# Antibody side chains at the surface of a RelE/StbE toxin

A surface that intersperses lysines and arginines with glutamates and exposed hydrocarbon poses a chemical problem: a binder must cover the nonpolar patches while compensating the charges it removes from water. Here that surface belonged to a bacterial mRNA interferase toxin of the RelE/StbE family, from a type II toxin-antitoxin system, and the binder was an antibody Fv. All structures and binding effects described here were predicted by computation rather than measured.

Target sequence: MWTIYEKKSLIKSLKTIPLRIRKEYEIWKRIVEFQGIQGLREIKGYHDEPLKGEWKGFRSSRLSLKWRIIYTAEKEQLEVYVIDINAHKY

Starting Fv: VH: QVQLQESGPGLVKPSETLSLTCTVSGFSSRYFVNHWVRQAPGKGLEWLGVILSSGWQLYNTPFTSRLTISVDTSKNQFSLKLSSVTAADTAVYYCARELLFDSAHWGQGTLVTVSS VL: EIVLTQSPDFQSVTPKEKVTITCRASQSVDDDLHWYQQKPDQSPKLLIKHAAERVSGIPSRFSGSGSGTDFTLTINSLEAEDAATYYCQQENSQYLTFGQGTKLEIK

Co-folded model of the target and the binder:
């Protein structure tokens, strides 16, 4: 079973995100705990992908059309570090 | 299959604490979203707050100083305490639980009257 | 806080007629708008989720539409059992809010 760590600054920002997104984040965490990154990649709606450039080594998943989760993983330790959850501006 | 039932005193004196328990029976899940909602007689629905299976909780703004929501996973129960009640807190109180990939299940509601 | 305003507040209707209830949000809620039915002395029952998705077991005469700020619940052929109060509800903000309700009665 994988362990998920949250950056401390994320905890404060979670208080202001839409409740729907908070609920989607809990589902996302459950999938990671049970299946790791492989579980995320098998769910097409997440569009889970590696990031490039200055974010190399990080990944993103879509929680909705607007909302993304930014994370990194240590596969040997079965650990995931959630860095940010943010909305794409329109 | 999933059933929710509110329990607690139907009459509470002003300034005291209203205390309710929601007992969940049937299917059990590690993912859940537990809500409390109330409805004053003849009025609309008012959301009070939420507690998630992770322990994360949020209370509606008017209630942040008076409301506590808690969960007891070993008993499959979650609870509401509302301190310093007045007649304005007289309402039918509903508990509701969302499960993974399932719509919310509601209790039948319990009337709590705040009166001397 | 997102305010949901329903229209009308009350409507007396004849069976078999088409009924339309609207819900307007003070700001966009995308499609995170749900419709509940509440009969007298009963708990709310979810009819439509995410603006247009009928919940399993809900009669096909109920339908929802809209996105953003303007939403509609439609009952295409009203039956006597549909007499109830209807609420819209959003979860696009951190706090849940309900509309004030629309009461339908049978003539």
């Amino acid at each position: 079973m994988w362990t998920i760590y949250e950056k401390k600054s994320l905890i404060k920002s979670l208080k202001t995100i839409p409740l729907r997104i908070r609920k989607e984040y809990e589902i996302w965490k459950r999938i990671v705990e049970f299946q790791g990154i492989q579980g995320l990649r098998e769910i097409k709606g997440y569009h889970d992908e590696p990031l490039k450039g200055e974010w190399k080594g990080f990944r993103s998943s879509r929680l909705s059309l607007k909302w993304r989760i930014i994370y990194t993983a240590e596969k040997e330790q079965l650990e995931v570090y959630v860095i940010d959850i943010n909305a794409h501006k329109y | 299959q999933v059933q929710l039932q509110e329990s607690g005193p139907g009459l509470v004196k002003p300034s005291e604490t209203l205390s309710l328990t929601c007992t969940v029976s049937g299917f059990s899940s590690r993912y859940f979203v537990n809500h409390w909602v109330r409805q004053a007689p003849g009025k609309g629905l008012e959301w009070l707050g939420v507690i998630l299976s992770s322990g994360w909780q949020l209370y509606n703004t008017p209630f942040t100083s008076r409301l506590t929501i808690s969960v007891d996973t070993s008993k499959n129960q979650f609870s509401l305490k509302l301190s310093s009640v007045t007649a304005a807190d007289t309402a039918v109180y509903y508990c509701a639980r969302e499960l993974l990939f399932d719509s919310a299940h509601w209790g039948q509601g319990t009337l709590v009257t705040v009166s001397s | 806080e997102i305010v949901l305003t329903q229209s009308p507040d009350f409507q007396s209707v004849t069976p078999k007629e088409k009924v339309t209830i609207t819900c307007r949000a003070s700001q966009s809620v995308d499609d995170d708008l749900h419709w509940y039915q509440q009969k007298p002395d009963q708990s709310p029952k979810l009819l439509i989720k995410h603006a247009a998705e009928r919940v399993s077991g809900i009669p096909s005469r109920f339908s929802g539409s809209g996105s953003g700020t303007d939403f509609t619940l439609t009952i295409n052929s009203l039956e006597a059992e549909d007499a109830a109060t209807y609420y819209c509800q959003q979860e696009n903000s951190q706090y849940l809010t309900f509309g004030q309700g629309t009461k339908l009665e049978i003539k």

The prefixes H: and L: mark the binder's heavy and light chains, each numbered sequentially, and unprefixed residues belong to the target. Each candidate was built on and compared with the reference, the best design so far. Its swaps were carried forward only if it became the new reference.

## H:p.Leu99Tyr + H:p.Ser103Asp + L:p.Glu91Asp

The modelled interaction got weaker. In CDR-L3, L:Glu91 had made a backbone hydrogen bond to Arg20 and a salt bridge to Lys23, while neither CDR-H3 residue had a stable contact. The candidate could not be placed reliably, leaving the cause unresolved.

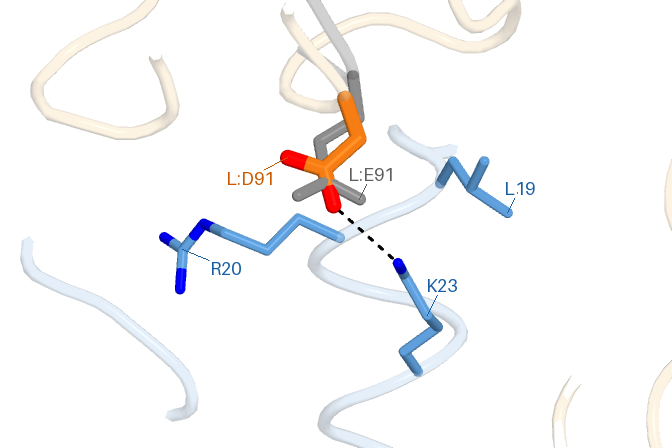
L:p.Glu91Asp beside Leu19, Arg20 and Lys23, with the old side chain gray, the new orange and target residues blue. Each close-up shows one of several predicted models, with close polar atoms joined by dashes; the text goes by what most predictions agree on, which may be fewer bonds.

## H:p.Ser53Gln + H:p.Leu100Pro + L:p.Asn92Gly

These swaps strengthened the modelled interaction and gave a new reference. H:Gln53 in CDR-H2 grazed Arg30, H:Pro100 in CDR-H3 gave up leucine's contact with Ile27, and L:Gly92 remained marginal at Pro18. Elsewhere, H:Tyr31 gained contact with Ile31 and a hydrogen bond to Gln35, and H:Trp47 met Leu19, although H:Ser54 lost its bond to Glu26. The benefit may have come from reseating the loops.

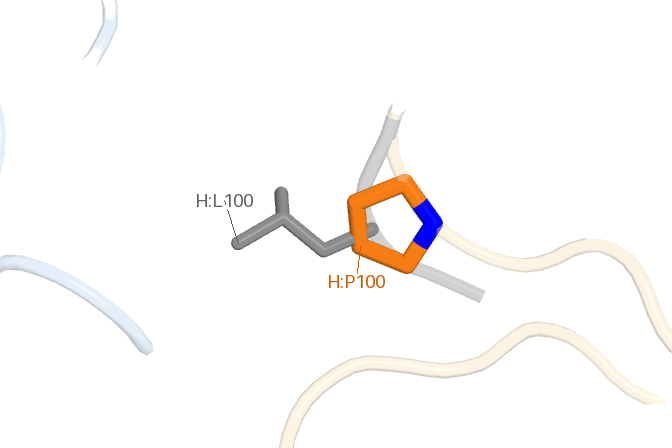
H:p.Leu100Pro, with the old binder overlaid on the new pose and no target residue near enough to draw.

## H:p.Tyr31Trp + H:p.Phe101Ile + L:p.Ser93Trp

A much weaker modelled interaction followed, with no dependable pose. H:Tyr31 in CDR-H1 had rested against Arg30 and Ile31, H:Phe101 in CDR-H3 had covered Ile43, and L:Ser93 had bonded to the Leu19 backbone. Removing the tyrosine hydroxyl, a likely partner for Gln35, was one possible cost.

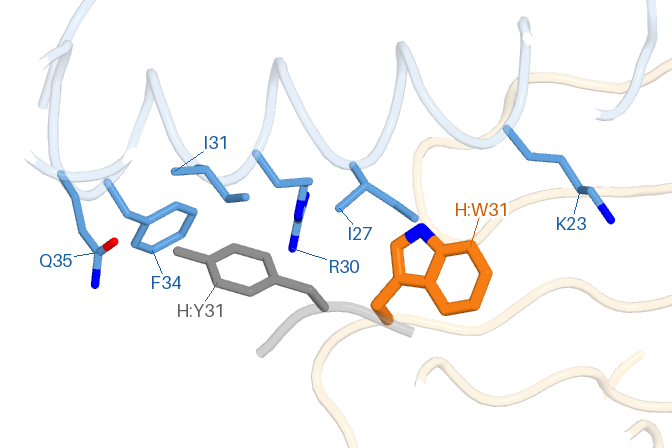
H:p.Tyr31Trp with Ile27, Arg30, Ile31, Phe34 and Gln35.

## H:p.Tyr31Thr + H:p.Glu98Lys + H:p.Phe101Met

The modelled interaction became far weaker. No reliable structure emerged, but two aromatic rings were gone, and the charge reversal at H:Glu98 plausibly turned its salt bridge with Lys23 into repulsion.

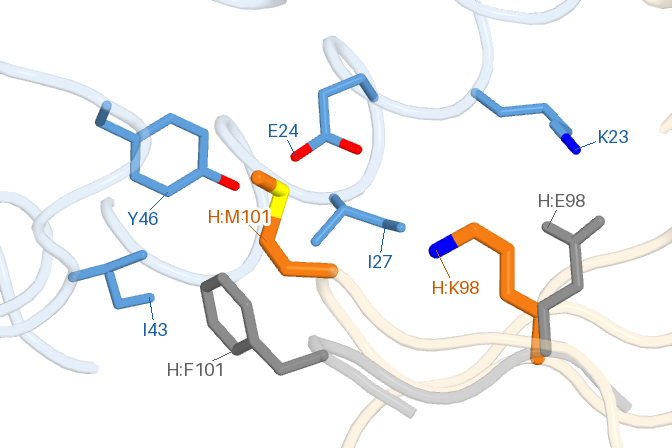
H:p.Phe101Met + H:p.Glu98Lys overlaid on the earlier pose, with Lys23, Glu24, Ile27, Ile43 and Tyr46.

## H:p.Leu52Ala + L:p.Ser93Gly

The modelled interaction got much stronger, and this candidate became the reference. H:Ala52 still lay against Glu26, and L:Gly93 kept the backbone bond to Leu19, which needs no side chain. H:Ser54 regained its bond to Glu26, H:Pro100 reached Ile43, and the H:Phe101 backbone bonded to Glu24. Smaller residues probably allowed a closer fit, though neither swap was tested alone.

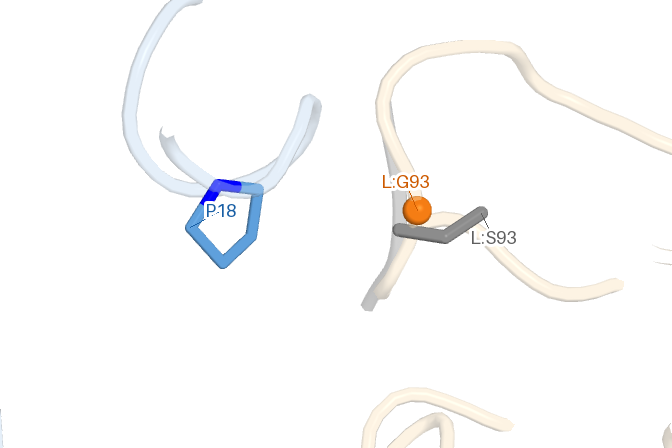
L:p.Ser93Gly beside Pro18.

## H:p.Tyr31Trp + H:p.Gln53Arg + H:p.Phe101Asn

This combination greatly weakened the modelled interaction. H:Phe101 had nestled among Glu24, Ile43, Gly45, Tyr46 and Leu63, where the small, polar asparagine held no lasting contact. H:Trp31 added Phe34 but lost the Gln35 hydrogen bond, and H:Arg53 only brushed Phe34 and the like-charged Arg30. Vacating the largely nonpolar pocket was a likely penalty.

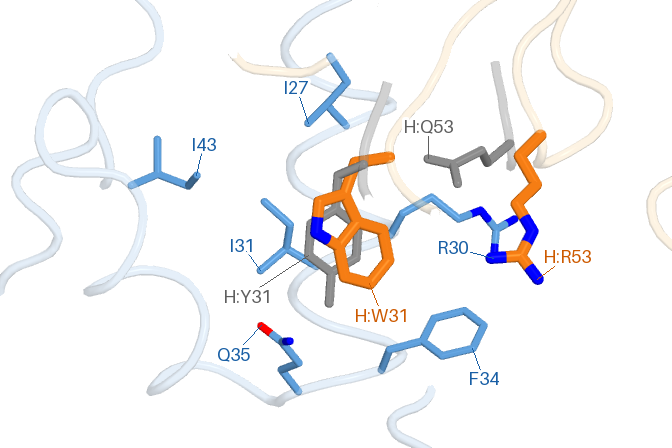
H:p.Tyr31Trp + H:p.Gln53Arg with Arg30, Ile31, Phe34 and Gln35.

## H:p.Tyr31Ile + L:p.Gly92Arg + L:p.Gly93Met

The modelled interaction weakened sharply. H:Ile31 touched Ile27, Arg30, Ile31 and Phe34 but offered Gln35 no hydrogen bond. L:Arg92 leaned on Pro18, and L:Met93 kept the Leu19 bond. However, CDR-H3 lost the H:Pro100 contact with Ile43 and the bond to Glu24, suggesting a poorer overall fit.

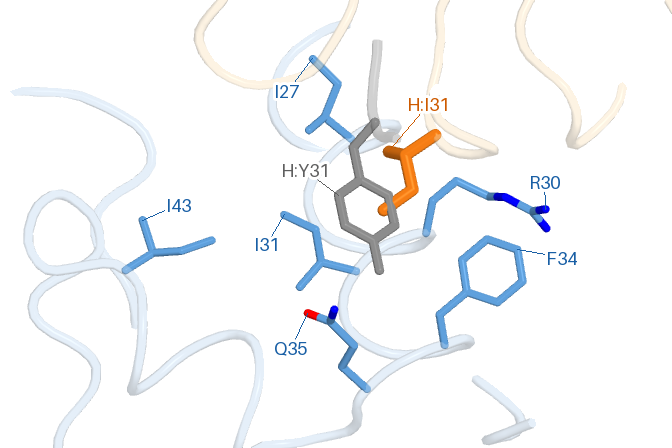
H:p.Tyr31Ile with Ile27, Arg30, Ile31, Phe34 and Gln35.

## H:p.Gln53Asp + H:p.Pro100Trp + L:p.Gln94Leu

The result was a weaker modelled interaction. H:Asp53 formed a salt bridge with Arg30, and H:Trp100 bonded to Glu24 while covering Ile27, Ile31, Ile43 and Tyr46. Against this, H:Phe101 lost its hold on Glu24, and L:Leu94 lacked glutamine's bond to the Lys15 backbone. These losses may have outweighed the gains.

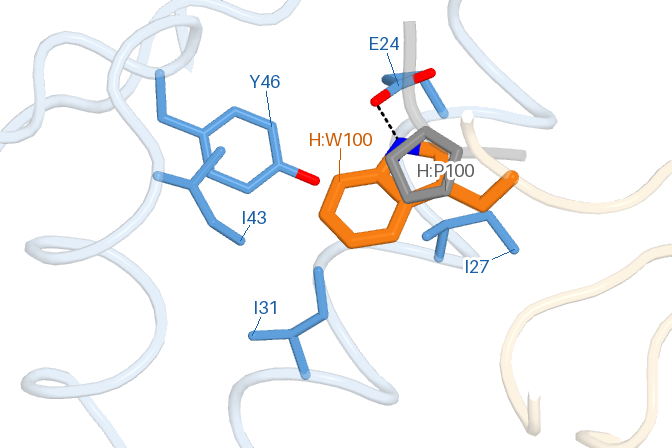
H:p.Pro100Trp with Glu24, Ile27, Ile31, Ile43 and Tyr46.

## H:p.Tyr31Trp + H:p.Val33Trp + L:p.Asp30Glu

Here the modelled interaction was far weaker. H:Trp33 kept valine's partners, Lys23 and Ile27, and L:Glu30 kept the Lys66 salt bridge, but H:Trp31 lost Ile31 and Gln35. H:Ala52 and H:Gln53 also came away from Glu26 and Arg30, as though the bulkier CDR-H1 had displaced its neighbour.

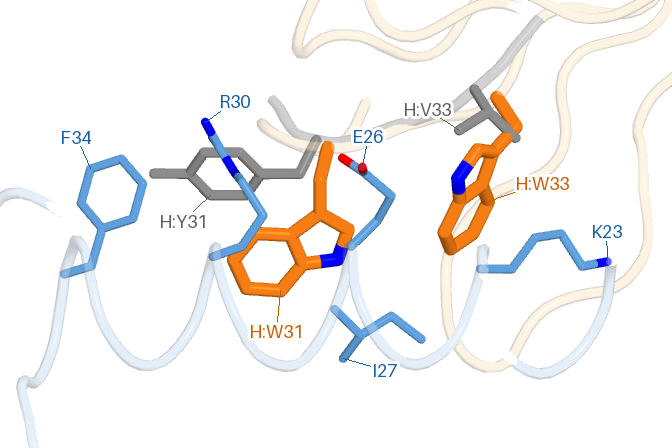
H:p.Tyr31Trp + H:p.Val33Trp near Lys23, Glu26, Ile27, Arg30 and Phe34, with the old binder overlaid on the new pose.

## H:p.Tyr31Arg + H:p.Phe32Thr + H:p.Phe101Asn

These swaps left the modelled interaction much weaker. H:Arg31 lay along Ile27 and Ile31 without bonding to Gln35, and neither H:Thr32 nor H:Asn101 engaged the target. Polar replacements apparently could not reproduce the packing of the aromatic rings.

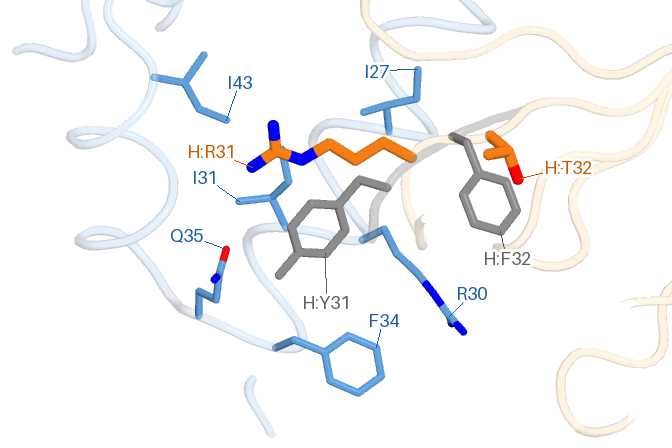
H:p.Tyr31Arg + H:p.Phe32Thr with Ile27, Arg30, Ile31 and Gln35.

## H:p.Ala52Tyr + L:p.His50Trp

The modelled interaction got much weaker. H:Tyr52 extended to Ile27 and Arg30, but H:Gln53 lost Arg30 and H:Ser54 lost its Glu26 bond, consistent with crowding. In CDR-L2, L:Trp50 lacked histidine's hydrogen bond to Arg20, although that arginine found other polar partners.

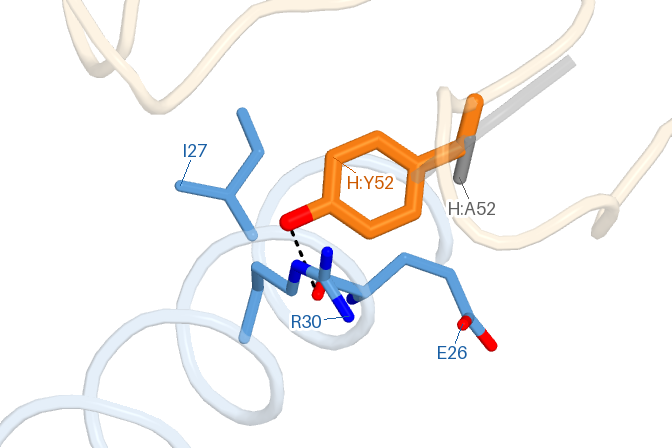
H:p.Ala52Tyr with Glu26, Ile27 and Arg30.

## H:p.Leu58Val + L:p.Gln94Glu

The modelled interaction was essentially unchanged, and the reference stood. H:Val58 in CDR-H2 settled against Leu19, whereas L:Glu94 gave up the Lys15 bond and Thr16 contact. The effects may have cancelled, or both been small.

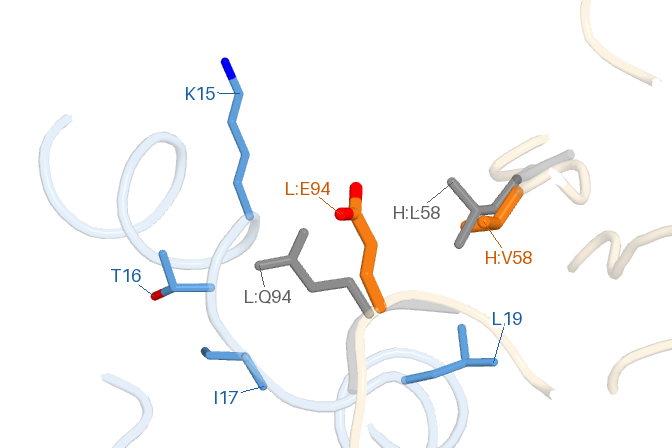
L:p.Gln94Glu + H:p.Leu58Val with Lys15, Thr16, Ile17 and Leu19.

## H:p.Phe101Pro + L:p.Asp30Gly + L:p.Gly92Arg

A large weakening of the modelled interaction resulted. H:Pro101, with neither an aromatic ring nor a backbone NH, lost both the pocket and the Glu24 bond, probably the main cost. L:Gly30 also dropped the Lys66 salt bridge, while L:Arg92 met Pro18.

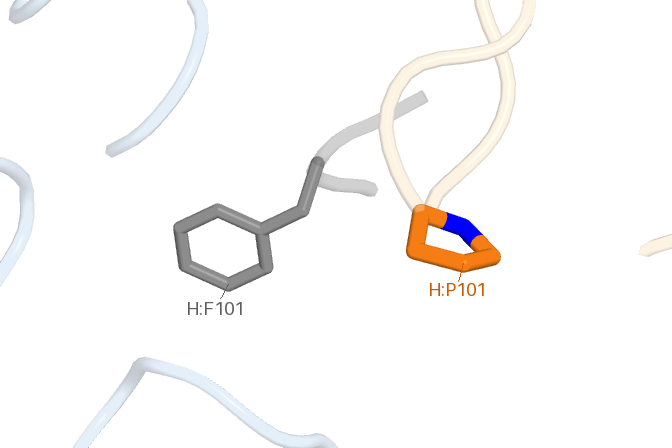
H:p.Phe101Pro, with the old binder overlaid on the new pose and no target residue near enough to draw.

## H:p.Pro100Ser + L:p.Asp30Gly + L:p.Ala52Ser

The modelled interaction stayed about level, so the swaps were not kept. H:Ser100 traded Ile27 packing for hydrogen bonds to Glu24 and Tyr46, and L:Ser52 stayed clear of the target. The Lys66 salt bridge and the L:His50 bond to Arg20 disappeared, suggesting that they were dispensable or compensated.

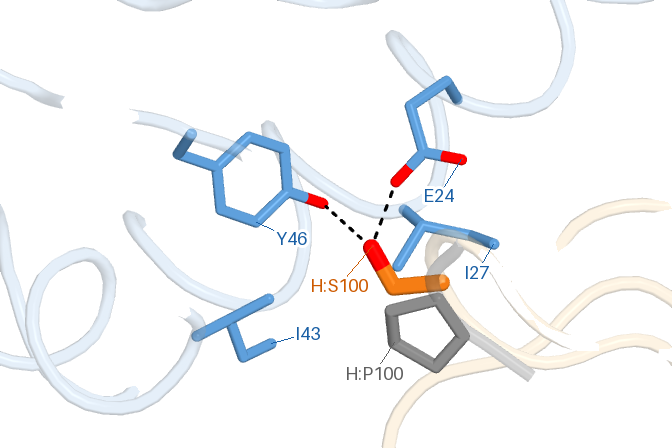
H:p.Pro100Ser with Glu24, Ile27, Ile43 and Tyr46.

## H:p.Arg30Pro + L:p.Gln94Glu

Little changed in the modelled interaction, and the reference remained. H:Arg30 had only skimmed Gln35, so proline had little to lose. L:Glu94 again gave up the Lys15 backbone bond, which therefore seemed minor.

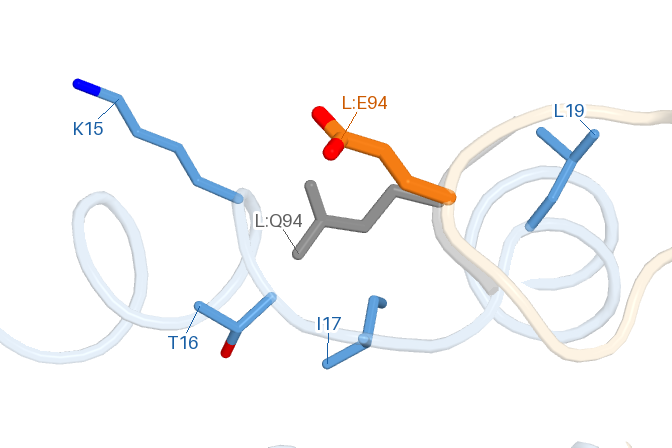
L:p.Gln94Glu with Lys15, Thr16, Ile17 and Leu19.

## H:p.Ser54Tyr + L:p.Gly93Met + L:p.Gln94Tyr

This candidate weakened the modelled interaction. H:Tyr54 exchanged the Glu26 hydrogen bond for contact with Arg30, and L:Tyr94 touched Lys15 without bonding to it. L:Met93 retained its backbone bond, but L:His50 lost its bond to Arg20. Added bulk seemed a poor substitute for polar pairing.

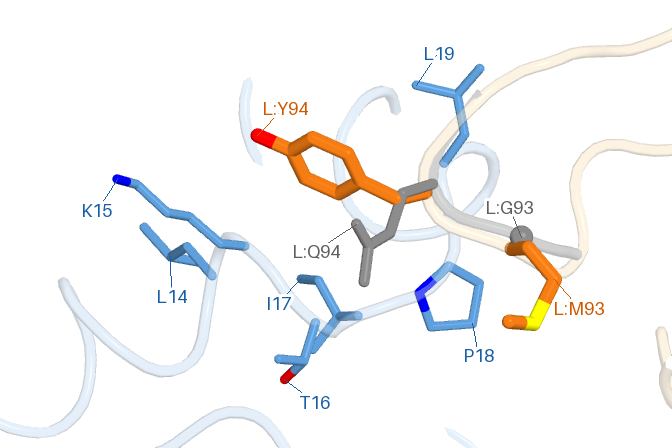
L:p.Gln94Tyr + L:p.Gly93Met beside the stretch from Leu14 to Leu19.

## H:p.Phe32Tyr + H:p.Asp102Gly + L:p.Glu91Asp

The modelled interaction got stronger, making this the reference. L:Asp91 preserved the backbone bonds to Leu19 and Arg20 and the Lys23 salt bridge, and now also packed against Lys23. L:Asp31 gained a salt bridge to Arg20, while H:Tyr32 and H:Gly102 only grazed Ile27 and Glu24, respectively. The shorter acid, or the removal of a charge near Glu24, may have helped. L:p.Glu91Asp had also appeared in the first, rejected candidate, so its own contribution remained uncertain.

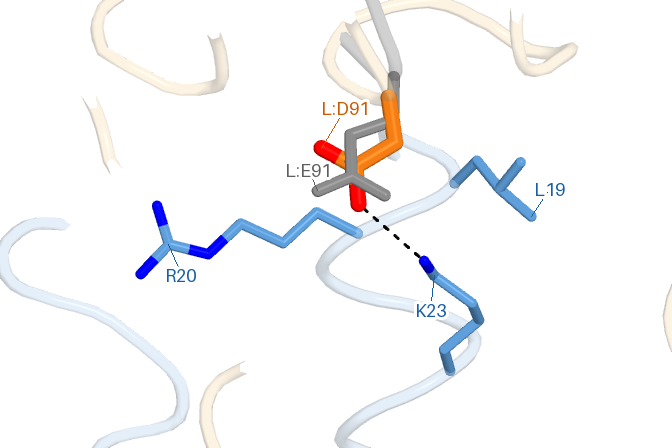
L:p.Glu91Asp with Leu19, Arg20 and Lys23.

## The resulting design and the target's preferences

This last reference was the best design overall, with a modelled interaction much stronger than at the start. It carried H:p.Phe32Tyr + H:p.Leu52Ala + H:p.Ser53Gln + H:p.Leu100Pro + H:p.Asp102Gly + L:p.Glu91Asp + L:p.Asn92Gly + L:p.Ser93Gly.

Final Fv: VH: QVQLQESGPGLVKPSETLSLTCTVSGFSSRYYVNHWVRQAPGKGLEWLGVIAQSGWQLYNTPFTSRLTISVDTSKNQFSLKLSSVTAADTAVYYCARELPFGSAHWGQGTLVTVSS VL: EIVLTQSPDFQSVTPKEKVTITCRASQSVDDDLHWYQQKPDQSPKLLIKHAAERVSGIPSRFSGSGSGTDFTLTINSLEAEDAATYYCQQDGGQYLTFGQGTKLEIK

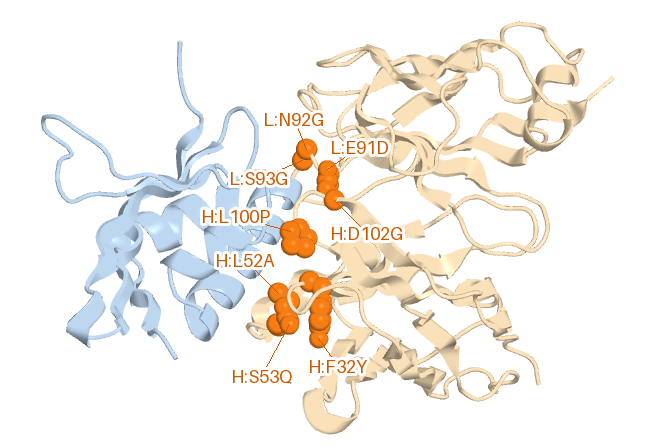
The final complex, with the target pale blue, the binder pale orange and side chains that differ from the start as orange spheres.

The predictions favored two aromatic anchors: H:Tyr31, lying on the helix from Arg30 to Phe34 and bonding to Gln35, and H:Phe101, seated among Ile43, Gly45, Tyr46 and Leu63. Every candidate replacing either had a far weaker modelled interaction, although other swaps were always present. The favored designs also met Arg20 and Lys23 with acids (L:Asp31, L:Asp32, L:Asp91 and H:Glu98), offered Glu26 a hydroxyl at H:Ser54, and paired the CDR-L3 backbone with Leu19 and Arg20.

Around these contacts, the predictions preferred compact residues: H:Ala52, L:Gly92, L:Gly93, and proline or serine at H:100. H:Arg30, L:Asp30 and L:Gln94 appeared more tolerant of change. The changes to avoid, as far as combined swaps could show, were replacing an anchor, putting a positive charge opposite Lys23, and adding bulk that gained local contact at the expense of neighbouring hydrogen bonds.